The target is a response regulatory domain-containing protein from an unclassified Phenylobacterium, possibly just one domain of it.

Target sequence: MTIHGARVLVAEDDYLCASDLSDELRRAGACVIGPVPTASDAIALLDSGIDLVVLDVQLRGEIAMPVAQAADRRLIPFVVVSGYEESLFPELLDLAEAWYVKPVAFVSVSARIDALLAQQAS

Starting minibinder sequence: PVEEKLEKLRRVMGEEDFQIMRYYAPGAYGITLEELVRDPEEAYRKSVRSGVSRKQAAQFVEKVLELLA

Computed backbone of the complex, before any changes:
């Protein structure tokens, strides 16, 4: 599959970032689920047919590891878009398909998602 | 005045984006849009008291005020 028509969950507690990221994903053809600002909201949505998660490292001051683990258990890939470098979170990095440190051009994120989803076609 | 400001936000943003922002206000910032448009300075202080960074609280309040300008 490609990003077009893919159901992409956005978990990001900064409304401005969540809005801008969602706009880019929609422009690229994704069906954005959420965005949501908390780990509990993100986890609650994982059973809604999610193809990929875009995840911040922290959500309302909590590390998003529970979301990453819940996605991993469901075989749902995720990418990280965060203000933190990946070296600070080795366990989360091990589970992630890609890691982007803000500031990042969101077209780079949507392009990587498209490539990742194309690789999963079988 | 609160209802009029909320209706202006709805017109400026469109229904879907307005509802997302309205949803984010309590979940991410510890305030409602109603509280914010009624008294932006108090909404900012409430947001910070709930644990939101001063930068993030200020950016959200300023964005809403910009849309109302």
């Amino acid at each position: 599959m490609t990003i077009h028509g893919a159901r992409v969950l956005v978990a990001e507690d900064d409304y401005l970032c969540a809005s801008d990221l969602s706009d880019e994903l929609r422009r690229a053809g994704a069906c954005v689920i959420g965005p949501v600002p908390t780990a509990s909201d993100a986890i609650a949505l994982l059973d809604s047919g999610i193809d990929l998660v875009v995840l911040d490292v922290q959500l309302r001051g909590e590390i998003a590891m529970p979301v990453a683990q819940a996605a991993d258990r469901r075989l749902i890939p995720f990418v990280v878009v965060s203000g933190y470098e990946e070296s600070l979170f080795p366990e989360l990095l091990d589970l992630a398909e890609a890691w982007y440190v803000k500031p990042v051009a969101f077209v780079s994120v949507s392009a990587r998602i498209d490539a990742l989803l194309a690789q999963q076609a079988s | 005045p609160v209802e009029e400001k909320l209706e202006k936000l709805r017109r400026v943003m469109g229904e879907e984006d307005f509802q997302i922002m309205r949803y984010y206000a309590p979940g991410a910032y510890g305030i409602t849009l109603e509280e914010l448009v009624r008294d932006p300075e108090e909404a900012y202080r409430k947001s910070v008291r709930s644990g939101v960074s001063r930068k993030q609280a200020a950016q959200f309040v300023e964005k809403v005020l910009e849309l109302l300008a």

Nothing here is measured in a lab: structures and outcomes alike are computed.

## Mutant 1: position 21

What does M to G at binder position 21 do?

Prediction: Computed binding drops sharply. M21, in the binder's second helix, rests against target Y15, and the mutant cannot be placed reliably. Glycine removes that nonpolar contact and may also loosen the helix.

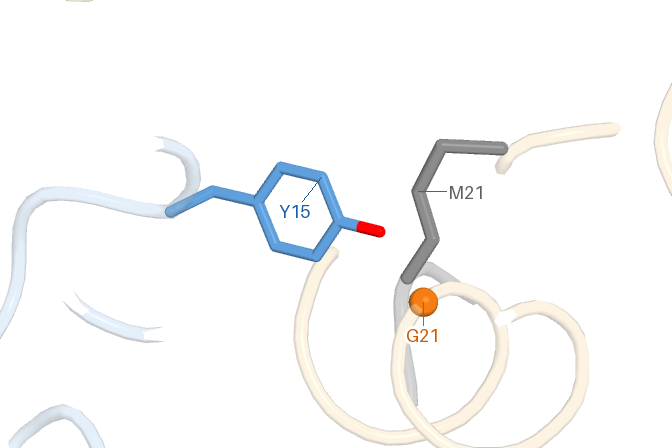
M to G at position 21 near target Y15, with the old side chain gray, the new one orange and target residues blue, as in all close-ups. In every panel, a dashed line is a polar contact in that particular model; the description keeps to bonds found in a majority of the models.

## Mutant 2: position 28

How does A to F at position 28 fare?

Prediction: The mutant is far less likely to bind, by the model. A28, also in helix 2, sits against target P37. No convincing complex emerges with phenylalanine, perhaps because its rigid ring needs too much room.

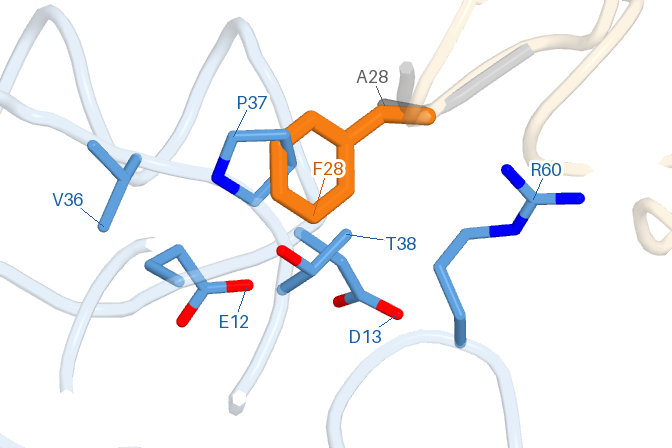
A to F at position 28, overlaid on the earlier pose, with target D13, P37 and R60.

## Mutant 3: positions 59 and 63

What about Q to E at position 59 with K to R at position 63?

Prediction: Computed binding rises greatly, and this becomes the incumbent. In helix 5, Q59 only grazes target D14 and L16, while E59 brings a negative charge near D14, normally unfavorable. R63 keeps lysine's contact with target L16, and binder Y23 gains packing against target D41. These contacts hardly explain so large a gain, and neither substitution can be credited alone.

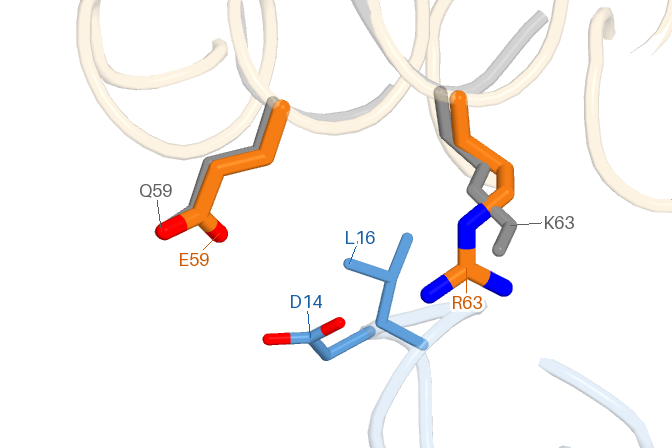
Q to E at position 59 and K to R at position 63, with target D14 and L16.

## Mutant 4: positions 23 and 28

What follows from Y to L at position 23 with A to E at position 28?

Prediction: This pair is far inferior by the score. Y23, in helix 2, lies against target P37 and D41 and hydrogen-bonds to D41, which leucine's side chain cannot do. Glutamate adds charge near target D13. With no dependable structure, either could be responsible.

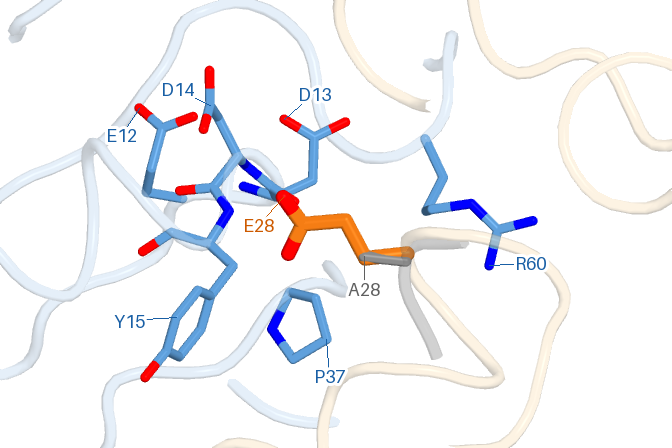
A to E at position 28, overlaid on the earlier pose, with target D13, P37 and R60.

## Mutant 5: position 16

Does E to L at position 16 matter?

Prediction: Binding is predicted to be much worse. E16, in helix 2, only brushes target R26, yet the mutant has no trustworthy placement. Lost charge attraction is possible, but so faint a contact leaves the large effect unexplained.

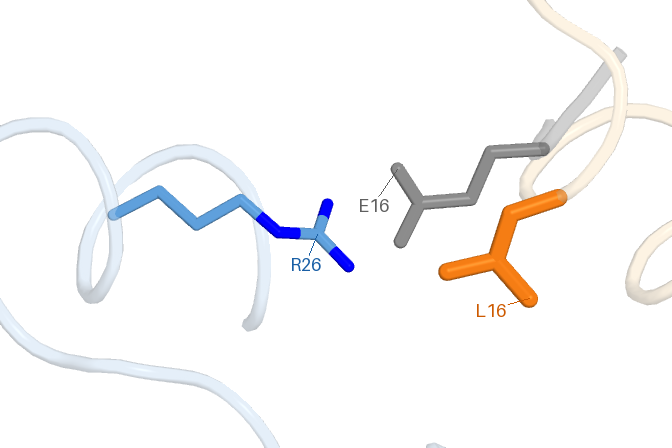
E to L at position 16, with target R26.

## Mutant 6: positions 28 and 60

How about A to E at position 28 with F to L at position 60?

Prediction: The pair is predicted to impair binding. E28 contacts target P37 and forms a salt bridge with target R60, but approaches the like-charged D13. Binder L60, in helix 5, still meets target Y15 as phenylalanine does.

Elsewhere, binder I20 reaches Y15, and binder D17 pairs with target R26 while nearing the negative target D23. Binder G27 loses its backbone hydrogen bond to R60, and binder Y23 its packing on D41. The new salt bridges apparently do not offset the costs.

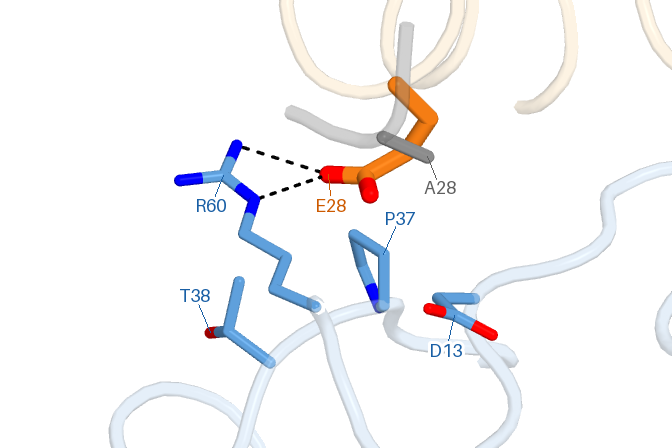
A to E at position 28, with target D13, P37, T38 and R60.

## Mutant 7: position 27

What happens with G to V at position 27?

Prediction: The mutant is predicted to bind better and becomes the incumbent. Valine keeps glycine's backbone hydrogen bond from helix 2 to target R60 and adds contact with target P37. The extra surface may help, or a residue less flexible than glycine may steady the backbone.

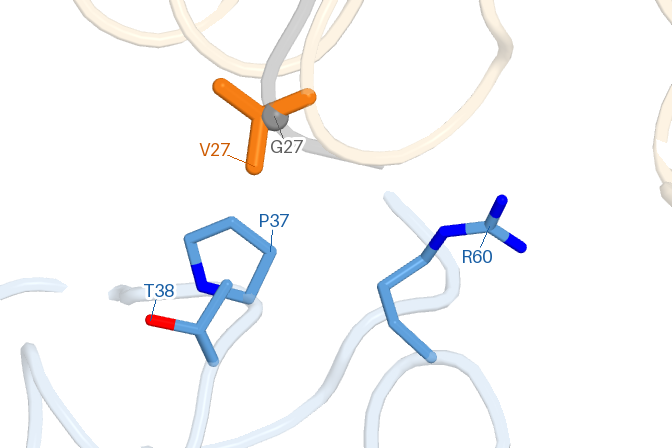
G to V at position 27, with target P37, T38 and R60.

## Mutant 8: position 29

What is the effect of Y to F at position 29?

Prediction: Computed binding falls steeply. Y29, in helix 2, both leans on target Y15 and hydrogen-bonds to its backbone. Phenylalanine keeps the packing but loses the bond, while binder Y23 gains contact with target V36. Since the substitution removes only a hydroxyl, that bond looks important.

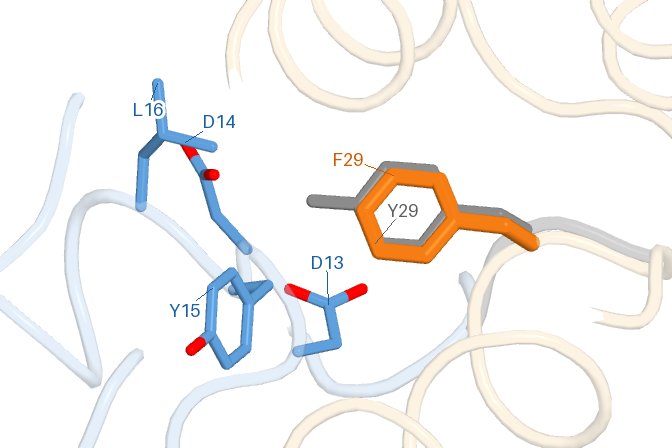
Y to F at position 29, with target D13, D14, Y15 and L16.

## Mutant 9: positions 24 and 28

How does Y to I at position 24 fare with A to M at position 28?

Prediction: By the model, binding becomes far less likely. Y24, in helix 2, nestles among target D13, Y15, A18, P35, V36 and P37, hydrogen-bonding to the backbones of E12 and V36. Isoleucine lacks both ring and hydroxyl, and methionine adds bulk at 28. No reliable complex forms, and their effects cannot be separated.

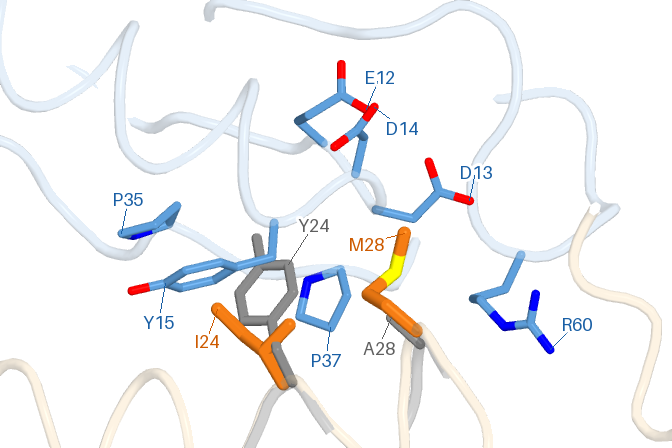
Y to I at position 24 and A to M at position 28, overlaid on the earlier pose, with target E12, Y15, P35 and P37.

## Mutant 10: position 27

What does V to N at position 27 change?

Prediction: Computed binding stays about level, and valine remains. Asparagine loses contact with target P37 but keeps the backbone bond to target R60. That suggests valine's advantage over glycine owes more to backbone steadiness than to packing.

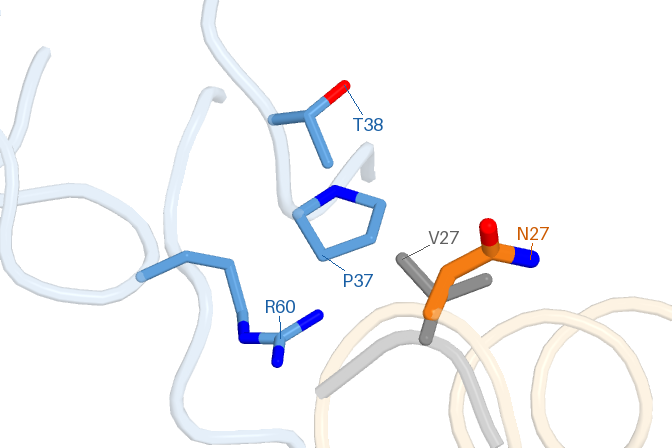
V to N at position 27, with target P37, T38 and R60.

## Mutant 11: positions 28 and 29

What comes of A to P at position 28 with Y to V at position 29?

Prediction: The mutant is predicted to bind far worse, and its placement is uncertain. Valine cannot reproduce Y29's hydrogen bond to target Y15, and proline may distort the helix beside target P37. Either could suffice.

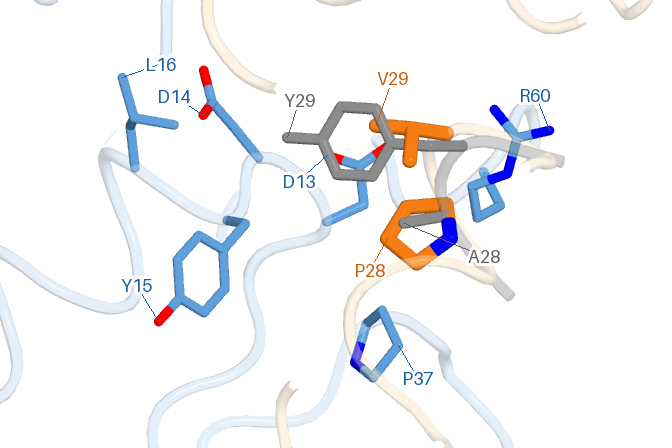
A to P at position 28 and Y to V at position 29, overlaid on the earlier pose, with target Y15 and P37.

## Mutant 12: position 50

How does S to F at position 50 play out?

Prediction: The mutant roughly ties the incumbent by the score and is not kept. S50, in helix 4, has no consistent target contact, whereas phenylalanine reaches target R60. Binder Y23 and A28 also gain packing, on target V36 and P37 respectively. More contact does not necessarily improve predicted binding.

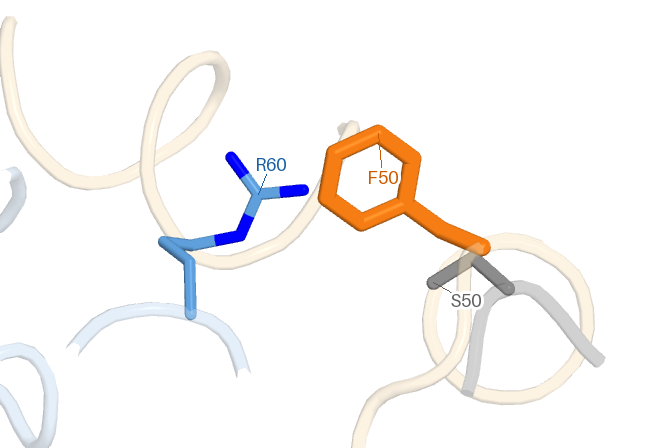
S to F at position 50, with target R60.

## Mutant 13: positions 23 and 59

What about Y to Q at position 23 with E to D at position 59?

Prediction: Computed binding goes down. Q23 loses tyrosine's contact with target P37 and hydrogen bond to target D41. D59 touches target L16 without glutamate's close approach to target D14, which now hydrogen-bonds with binder Y29. Losing Y23 is the plausible cost, though it is not tested alone.

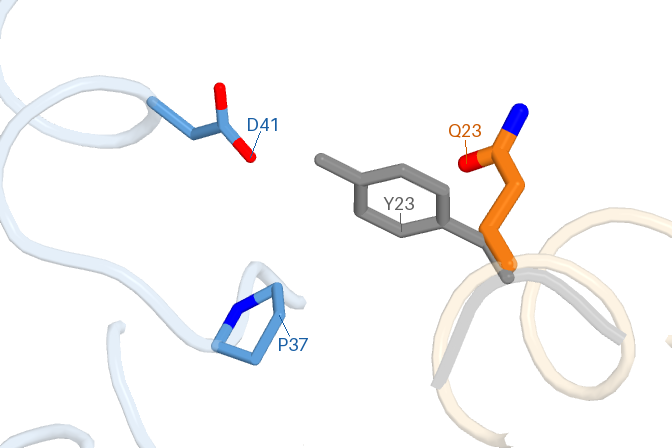
Y to Q at position 23, with target P37 and D41.

## Mutant 14: position 56

Does Q to S at position 56 make a difference?

Prediction: Predicted binding is essentially unchanged, so the incumbent stays. Both polar side chains merely skim target D14 from helix 5, suggesting that this position contributes little.

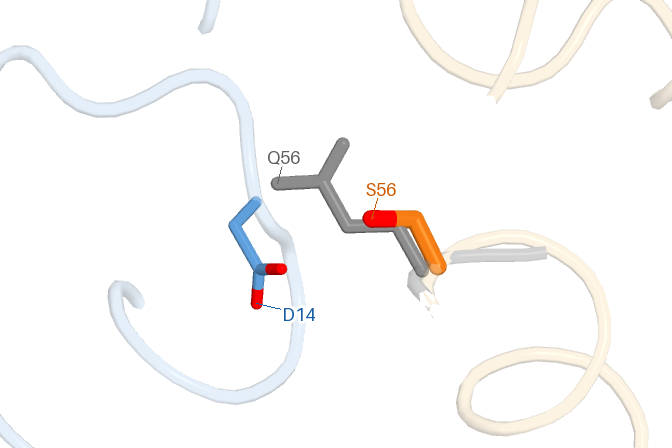
Q to S at position 56, with target D14.

## Mutant 15: positions 28 and 29

What happens with A to E at position 28 and Y to R at position 29?

Prediction: The pair is predicted to impair binding severely, leaving no credible complex. Arginine replaces the ring and hydroxyl that engage target Y15 with a flexible, charged chain. Glutamate may also be repelled by target D13.

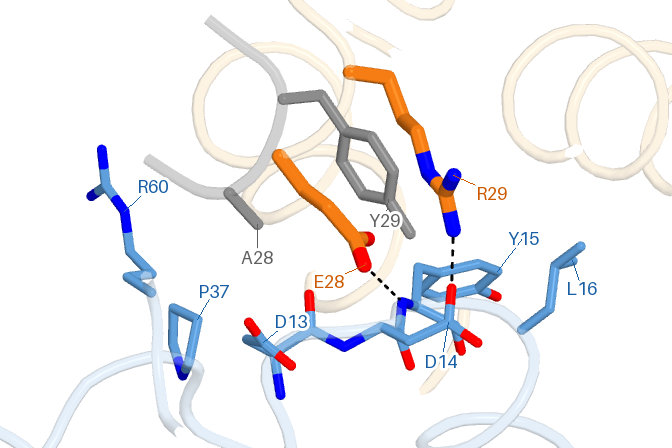
A to E at position 28 and Y to R at position 29, with target D13, Y15, P37 and R60.

## Mutant 16: positions 24 and 28

How does Y to F at position 24 do with A to L at position 28?

Prediction: The result is much inferior by the score, with no settled placement. Phenylalanine retains the ring but lacks the hydroxyl for bonding to the backbones of target E12 and V36. Leucine may crowd target P37, so the hydroxyl cannot take all the blame.

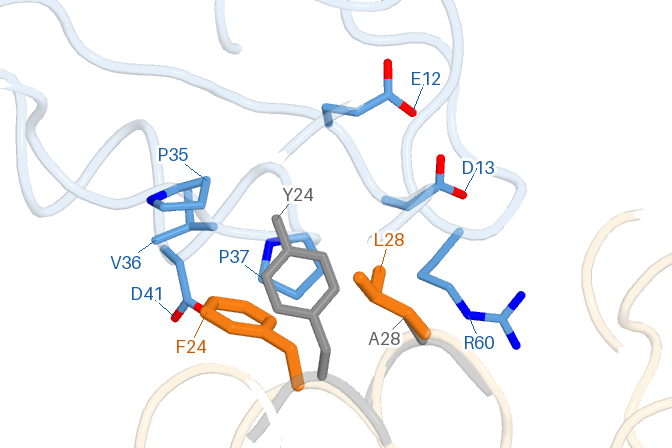
Y to F at position 24 and A to L at position 28, overlaid on the earlier pose, with target E12, V36 and P37.

## Mutant 17: positions 23 and 24

What follows from Y to R at position 23 with Y to W at position 24?

Prediction: Computed binding plunges, and no dependable complex emerges. Arginine could in principle pair with target D41, but gives up the ring that meets target P37. Tryptophan is bulkier than Y24 and lacks its hydroxyl. Their separate costs are unknown.

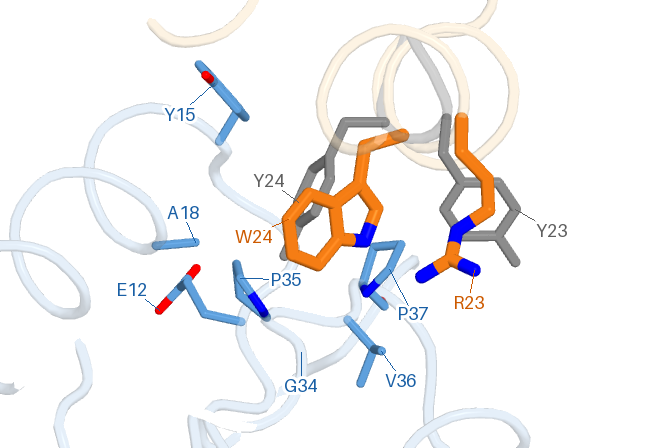
Y to R at position 23 and Y to W at position 24, overlaid on the earlier pose, with target E12, Y15, V36 and P37.

## What this target wants

The best design is mutant 7, carrying G to V at position 27, Q to E at position 59 and K to R at position 63. It is predicted to bind far better than the start, with a confidently modelled interface.

Final sequence: PVEEKLEKLRRVMGEEDFQIMRYYAPVAYGITLEELVRDPEEAYRKSVRSGVSRKQAAEFVERVLELLA

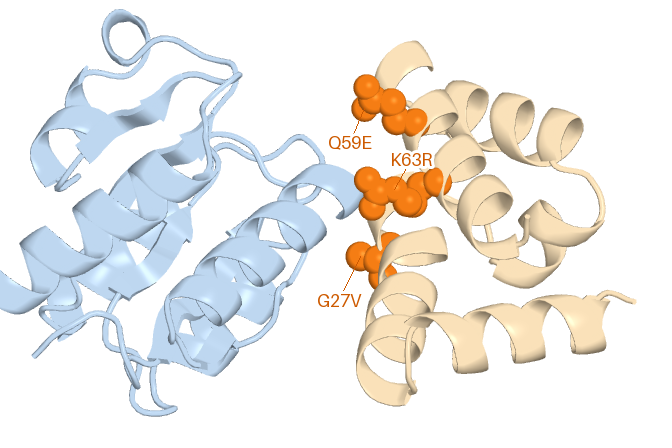
The final complex, with the target pale blue, the binder pale orange and side chains that differ from the start as orange spheres.

The predictions favor a binder whose helix 2 presents tyrosines that both pack and hydrogen-bond: Y23 to target D41, Y24 to the backbones of target E12 and V36, and Y29 to the backbone of target Y15. The evidence is cleanest for Y29, since the others change only in pairs. Nonpolar side chains complete the patch, with binder M21 and F60 against target Y15 and binder I20 against target P35.

At binder position 27, valine or asparagine serves, each keeping the backbone bond to target R60. Binder E59 and R63 are favored together, and in the final model R63 touches target L16 and forms a salt bridge with target D20. Binder positions 50 and 56 tolerate the substitutions tried.

The predictions argue against removing tyrosine hydroxyls, putting glycine at 21 or swapping the binder's E16 for leucine. They also favor keeping the small alanine at 28: every mutant replacing it fares worse, though only phenylalanine is tested alone.